Client: My target is a universal stress protein from Acidimicrobiia, possibly just one domain: MANDPTLPTSLDQLDPAVRAVVEQASTILVPVDDGTDDAYGRARDVAVELAKLGDAKLVLLDRVDTTYADTPRVFELTRDEVAAIDRPYLLDQLDSAAEAGVSVTAFQHSLPGDEALTDAVNQVGADAVVVPSSLDAPGFLTRLKHESAEERAVDAAPDGIPVLAVGDDGTVSVSPPRGQ

The starting minibinder is: NDEKGEILFREEEPEGDEEYRRMLVIAKVNGKPTTFPFMIAKDDIERADKVRSLVKQFAKKPKKTVEQFKELARSR

A model of the two together, with the target as the first chain:
Amino acid sequence: MANDPTLPTSLDQLDPAVRAVVEQASTILVPVDDGTDDAYGRARDVAVELAKLGDAKLVLLDRVDTTYADTPRVFELTRDEVAAIDRPYLLDQLDSAAEAGVSVTAFQHSLPGDEALTDAVNQVGADAVVVPSSLDAPGFLTRLKHESAEERAVDAAPDGIPVLAVGDDGTVSVSPPRGQ
Amino acid sequence: NDEKGEILFREEEPEGDEEYRRMLVIAKVNGKPTTFPFMIAKDDIERADKVRSLVKQFAKKPKKTVEQFKELARSR
């Protein structure tokens, strides 16, 4: 298993289909976790580099169980707001992306799954979504988890919004649309 | 203070054809934050004013005010 992912450092390193997406994207959305899944961390790191290469805004989609179950969806959060909600892992990711020179915000949602992604894409105007690839996931349980995430992103993304899948070696590909 | 509280409040005016006022409250009582992302119909002035009133009240009665925010969030 590859444990040494390569981050893209130039547009020329990207598959042509991926490069076309990155060159045109103004806003890239990436779901993040609480640091327990290396594939989500890798996808976020790659998304940061893609946003740099494309001069795009990056939005971190915070997938958390909140104590505000009766609270509707939340909107984009500033750094100070992320700090106030006591989410240090999210704050660290936000700060790391900003130090890399990326314009970055967080979008927190009280509901997990496809509905959160669709809502976030529409509200922030995402031009691309970056997720872990199901194809390179090691092990049965890990593959099921990432396969579900990639499938949900493809199903949830509005027509014409590409989904970019990040493999365990850092390779980026465009996920096939639903029904292909 | 009898209770330690910190509050952040931001509201966004509806622009153009937007039908809702967005009012974000993050209320922290004794280190525990509660987040309330209110989406209030732009003509519902009383509900928006209630949020603003609770924000002003928070410093004096943090725990009570958080419970009132929760009640407001559940009511429609």

Where does it sit?

Consultant: Its three strands cover the target's Tyr68–Arg73 loop, strand residues Phe75 and Glu76, and a helix bearing Glu81, Ala84 and Ile85. These structures and binding effects are computed predictions, however plausible, and none is measured. Each design is compared with the baseline, the best so far.

Client: Binder strand residues Leu8 and Leu24 touch target Glu81, plus Ala84 and Phe75 respectively, while Phe36 grazes Thr71. What does L8M/L24D/F36M do to affinity?

Consultant: It sharply reduces predicted affinity, leaving no reliable pose. Asp24 may be repelled by target Glu81, though no substitution is isolated.

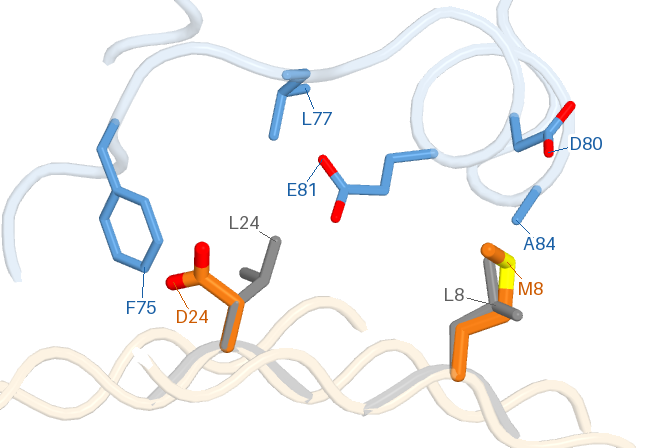
L8M/L24D overlaid on the earlier pose near target Phe75, Glu81 and Ala84, with old side chains gray, new ones orange and target residues blue. Throughout, dashed lines are the polar contacts of just the one model drawn; a bond that most other predictions lack is treated as absent in the text.

Client: In the binder's third strand, Thr34 touches target Tyr68, and Pro37 touches Thr71 and Arg73 through Phe75. Does T34V/P37V hurt or help?

Consultant: Neither, as modelled, so the baseline stays. Val37 has the backbone NH that proline lacks, and makes backbone hydrogen bonds with target Tyr68 and Asp70. Losing binder Arg74's salt bridge to Asp70 may offset that.

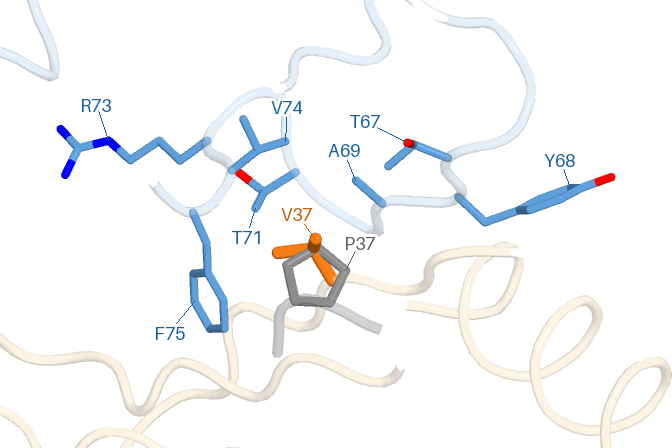
P37V beside target Tyr68, Arg73 and Phe75.

Client: Binder Leu24 rests against target Phe75 and Glu81, and Thr34 against Tyr68. Does L24R/T34V tighten or loosen binding?

Consultant: It loosens predicted binding greatly, with no dependable pose. T34V was tolerated before, so arginine probably fits this packed position poorly, despite the nearby acid.

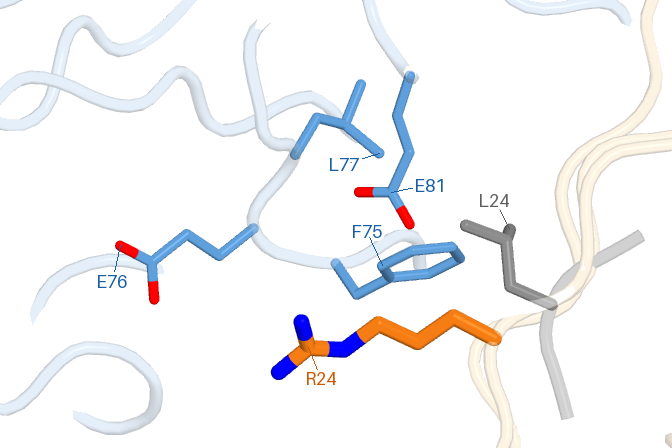
L24R beside target Phe75 and Glu81.

Client: Near Leu24, binder Ile26 covers target Glu81, Ala84 and Ile85. How does L24F/I26V compare?

Consultant: It probably underperforms the baseline badly, and its placement is uncertain. Both residues stay hydrophobic, so shape may matter here.

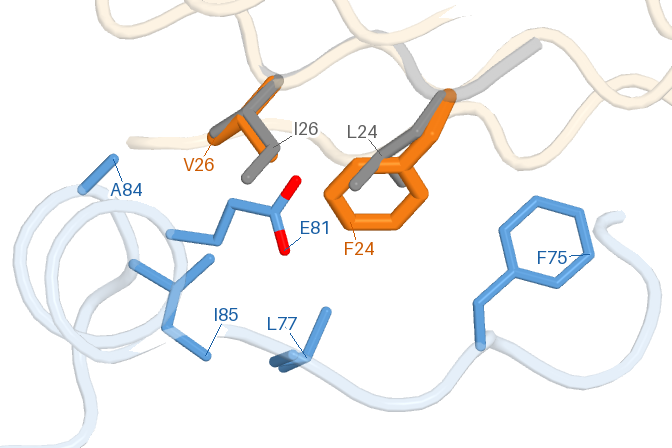
L24F/I26V facing target Phe75, Glu81 and Ile85.

Client: What does T34L/F36T do, given binder Thr34's contact with target Tyr68 and Phe36's faint one with Thr71?

Consultant: It reduces expected affinity, and no clear pose emerges. Phe36 might support the binder's own fold, but either substitution could be responsible.

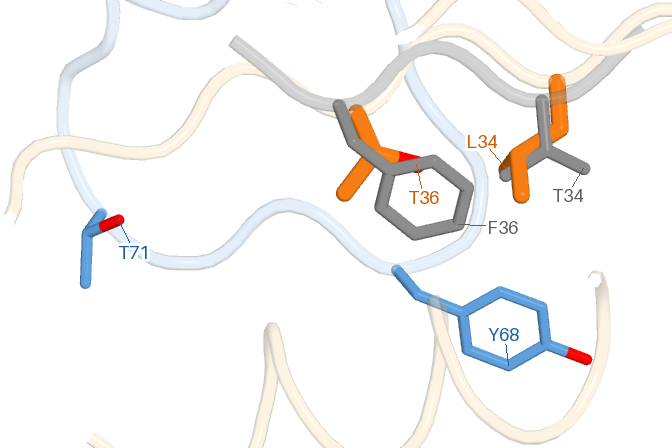
T34L/F36T near target Tyr68 and Thr71.

Client: Binder Pro33 lies against target Ile85 and Asp86, and Phe36 skims Thr71. Does P33Y/F36N hurt or help?

Consultant: It hurts predicted binding, without a trustworthy pose. Tyrosine may crowd the site, or polar asparagine may replace phenylalanine poorly.

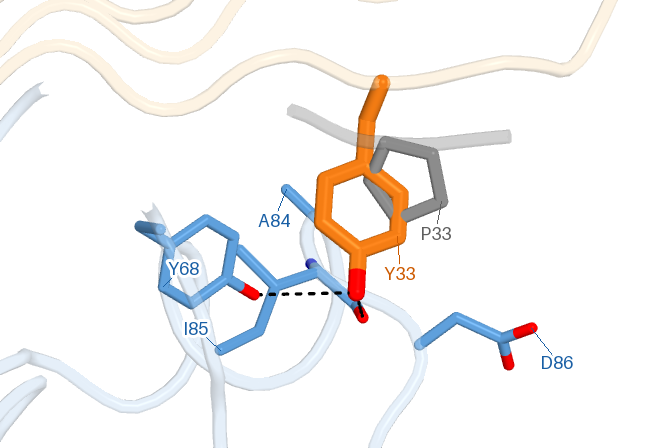
P33Y near target Ile85 and Asp86.

Client: Binder Pro37 meets target Thr71 through Phe75, Met39 has no steady contact, and helical Lys70 brushes target Asp70. Does P37L/M39S/K70M tighten or loosen binding?

Consultant: It tightens binding in the predictions and becomes the baseline. Leu37 makes backbone hydrogen bonds with target Tyr68 and Asp70 and packs against Arg73 and Phe75. Binder Ser39's backbone bonds to Asp70, and Met70 meets Tyr68. The pose shifts, breaking binder Arg74's salt bridge and bringing Arg22 near target Arg73. Backbone pairing plus nonpolar packing plausibly explains the gain, though no substitution earns sole credit.

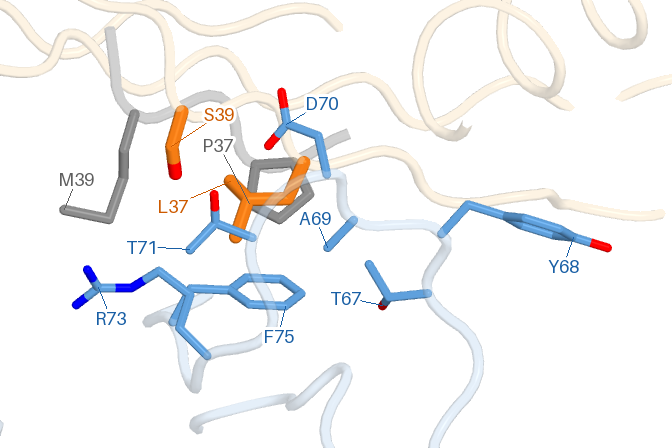
P37L/M39S beside target Tyr68, Asp70, Arg73 and Phe75.

Client: Binder Arg10 bonds to target Glu76's backbone and forms a salt bridge with Glu81, Leu37 pairs with the loop, and Arg76 touches Asp70. How does R10K/L37V/R76L compare?

Consultant: It probably falls far below the baseline, with no reliable pose. Valine was tolerated at 37 earlier, casting suspicion on the arginine losses. Lysine may struggle to hold both of Arg10's partners.

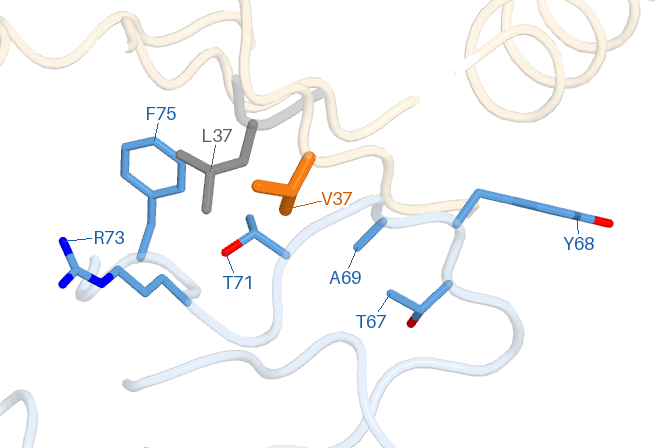
L37V near target Tyr68, Arg73 and Phe75.

Client: Binder Leu8 packs against target Glu81. What does L8I do?

Consultant: It sharply reduces predicted affinity. Ile8 still touches Glu81, so the contacts don't explain the drop. Branching nearer the backbone may fit poorly.

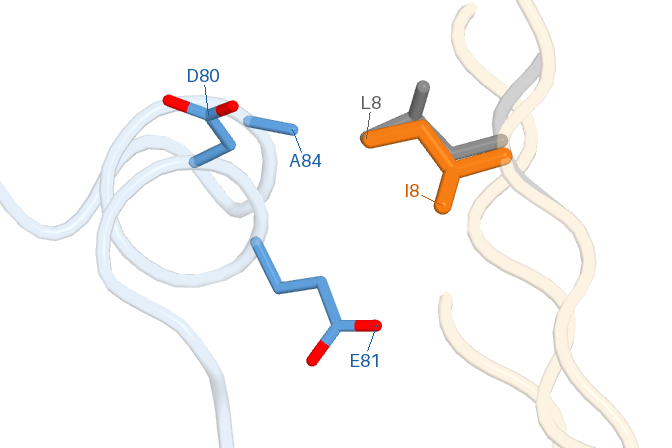
L8I beside target Asp80, Glu81 and Ala84.

Client: Binder Ser39's backbone bonds to target Asp70, and Met70 touches Tyr68. Does S39N/M70L hurt or help?

Consultant: It hurts, as modelled. Both contacts persist and Asn39 adds a hydrogen bond to target Thr71, but binder Arg22 stops packing against Arg73. An extra bond need not improve the overall fit.

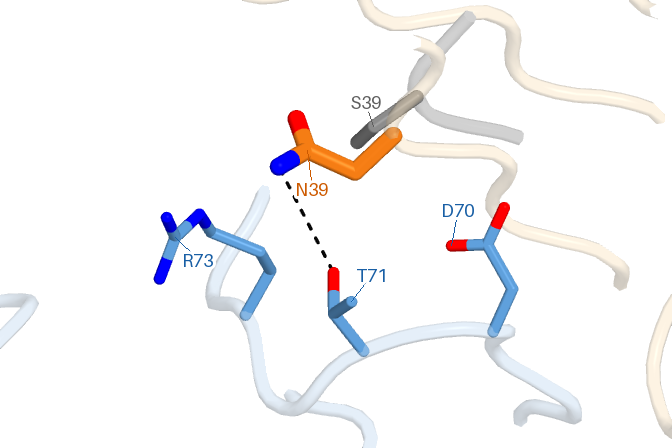
S39N beside target Asp70 and Thr71.

Client: Binder Leu8 meets target Glu81, Lys28 grazes Ala84, and Leu37 pairs with Tyr68 and Asp70. Does L8V/K28R/L37I tighten or loosen binding?

Consultant: Predicted binding loosens greatly, and the pose is unresolved. Valine branches like isoleucine, making position 8 a suspect again.

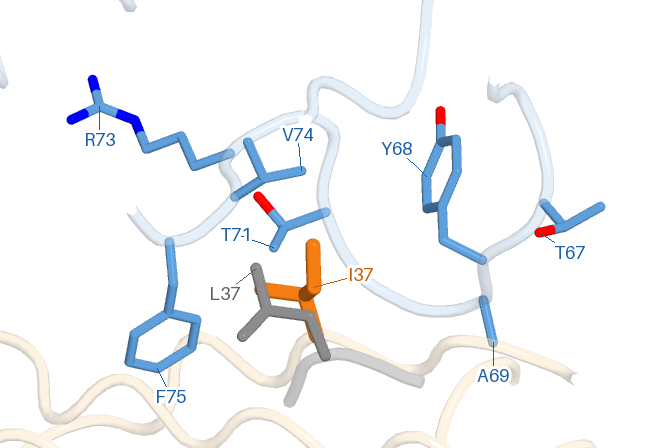
L37I near target Tyr68, Arg73 and Phe75.

Client: Binder Arg22, on the second strand, presses against target Arg73, while helical Ile45 has no steady contact. How does R22L/I45T compare?

Consultant: It probably outperforms the baseline, and replaces it. Leu22 keeps the packing without putting two positive charges together. That is the likelier cause, since Thr45 makes no lasting contact, though neither is tested alone.

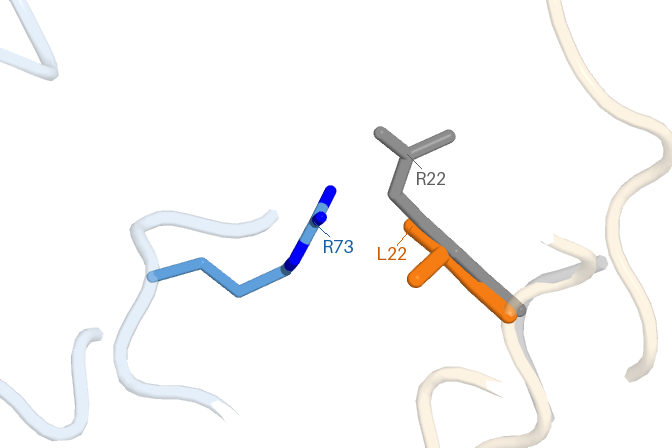
R22L beside target Arg73.

Client: Binder Leu22 now packs against target Arg73. What does L22Y do?

Consultant: It reduces predicted affinity. Tyr22 adds a hydrogen bond to Arg73, but binder Phe38 loses contact with target Asp70. The larger ring may disturb neighboring packing.

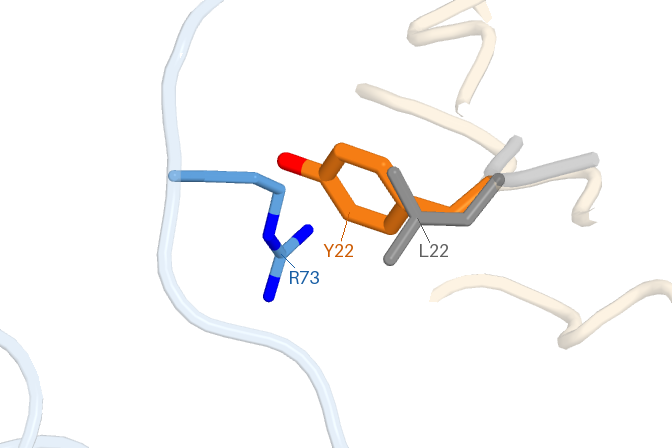
L22Y beside target Arg73.

Client: Binder Ile26 covers target Glu81, Ala84 and Ile85, and Leu37 pairs with the loop. Does I26H/L37V hurt or help?

Consultant: It hurts expected binding. Val37 keeps the pairing. His26 gains a hydrogen bond to Glu81 but leaves Ala84, and binder Pro33 leaves Asp86. Nonpolar coverage of this helix seems worth more than the bond.

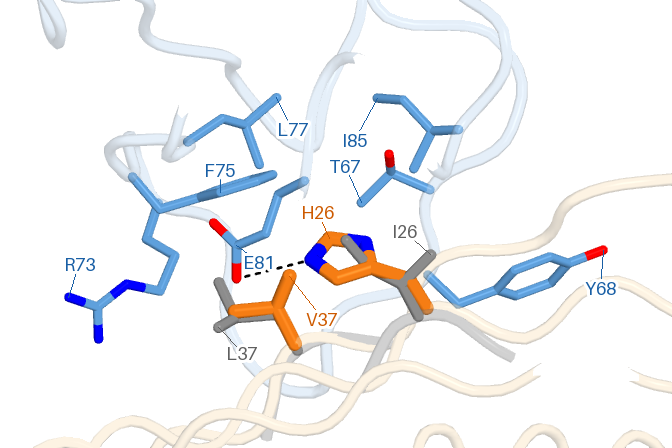
I26H/L37V near target Tyr68, Phe75, Glu81 and Ile85.

Client: Binder Leu24 touches target Phe75 and Glu81, Ser39 bonds to Asp70, and Ala73 skims Tyr68 and Asp70. Does L24A/S39P/A73Q tighten or loosen binding?

Consultant: It loosens modelled binding severely, leaving no credible pose. Alanine offers less packing and proline lacks a backbone NH, so several causes are possible.

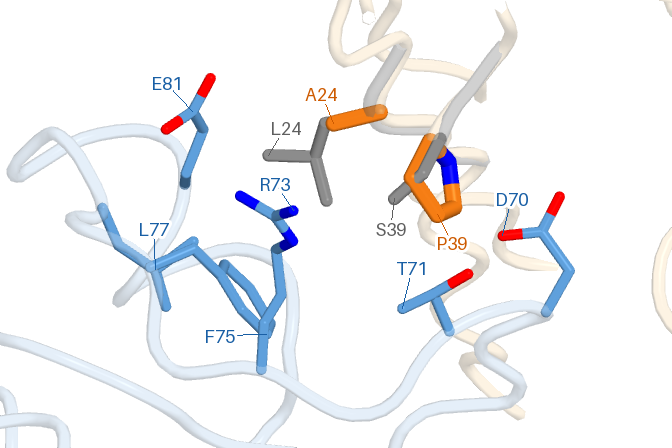
L24A/S39P overlaid on the earlier pose near target Asp70, Phe75 and Glu81.

Client: Binder Ala73, in the second helix, only just reaches target Tyr68 and Asp70. How does A73V compare?

Consultant: It probably beats the baseline, and is carried forward. Val73 packs against target Tyr68, Ala69 and Asp70, apparently filling spare room. That seems to outweigh binder Leu24 leaving Phe75 and Phe38 leaving Asp70.

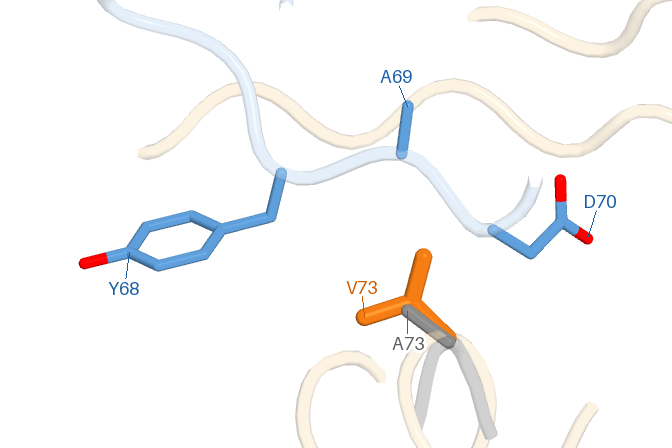
A73V beside target Tyr68, Ala69 and Asp70.

Client: Binder Leu8 and Ile26 both touch target Glu81, with Ile26 also covering Ala84 and Ile85. What does L8V/I26V do?

Consultant: It reduces predicted affinity. Val8 hardly reaches the target helix and Val26 loses Glu81, so both look too short.

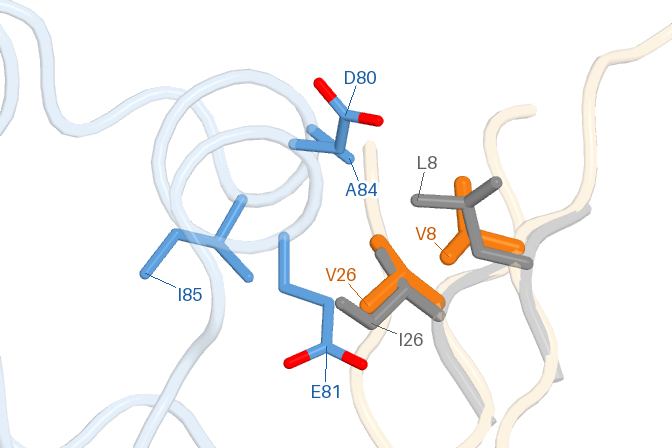
L8V/I26V facing target Glu81, Ala84 and Ile85.

Client: Binder Tyr20 has no steady contact, and Leu22 touches target Arg73. Does Y20P/L22M hurt or help?

Consultant: It hurts predicted binding greatly. Met22 still meets Arg73. Despite some gains elsewhere, binder Phe36 and Val73 leave target Tyr68, and Arg47 loses its salt bridge to Asp70. Proline may distort the second strand.

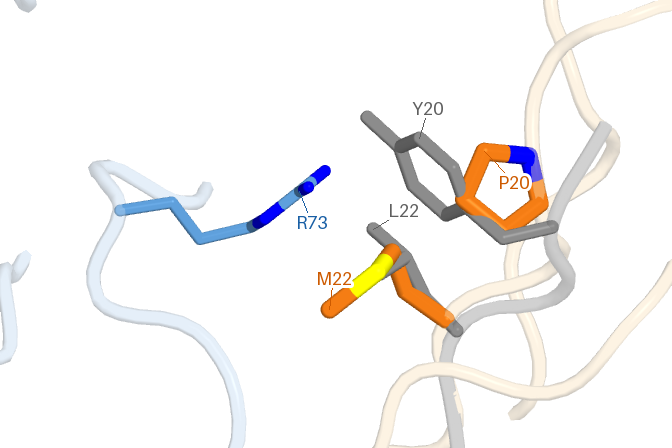
Y20P/L22M near target Arg73.

Client: Which design is best overall?

Consultant: The one carrying R22L/P37L/M39S/I45T/K70M/A73V. Its predicted binding is far better than the start's, with a confidently modelled interface: NDEKGEILFREEEPEGDEEYRLMLVIAKVNGKPTTFLFSIAKDDTERADKVRSLVKQFAKKPKKTVEQFMELVRSR

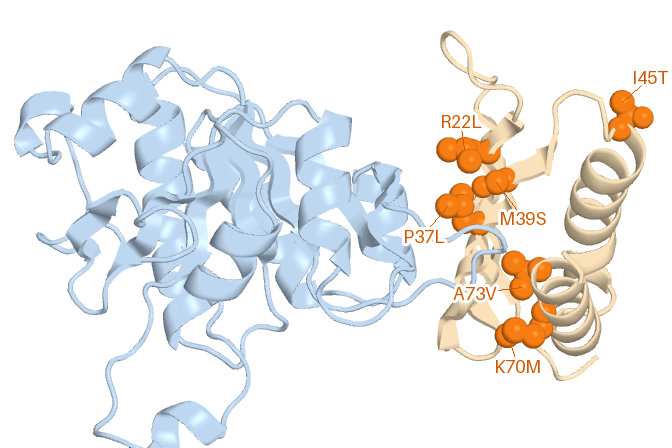
The final complex, with the target pale blue, the binder pale orange and substituted side chains as orange spheres.

Client: What does this target want from a binder?

Consultant: The predictions favor a strand whose backbone bonds to target Tyr68 and Asp70 through binder Thr35, Leu37 and Ser39. They favor nonpolar Phe36, Met70 and Val73 around Tyr68, and uncharged Leu22 against target Arg73. At the target helix, they favor keeping binder Leu8, Leu24, Ile26 and Pro33, with Arg10 and Arg47 pairing with target Glu81 and Asp70 respectively.

They disfavor isoleucine at binder position 8 and tyrosine at 22. Less certainly, since these substitutions come in combinations, avoid replacing Leu24, shortening 8 or 26, leaving a positive charge at 22, or putting proline at 20 or 39. Added side-chain hydrogen bonds don't appear to repay lost packing.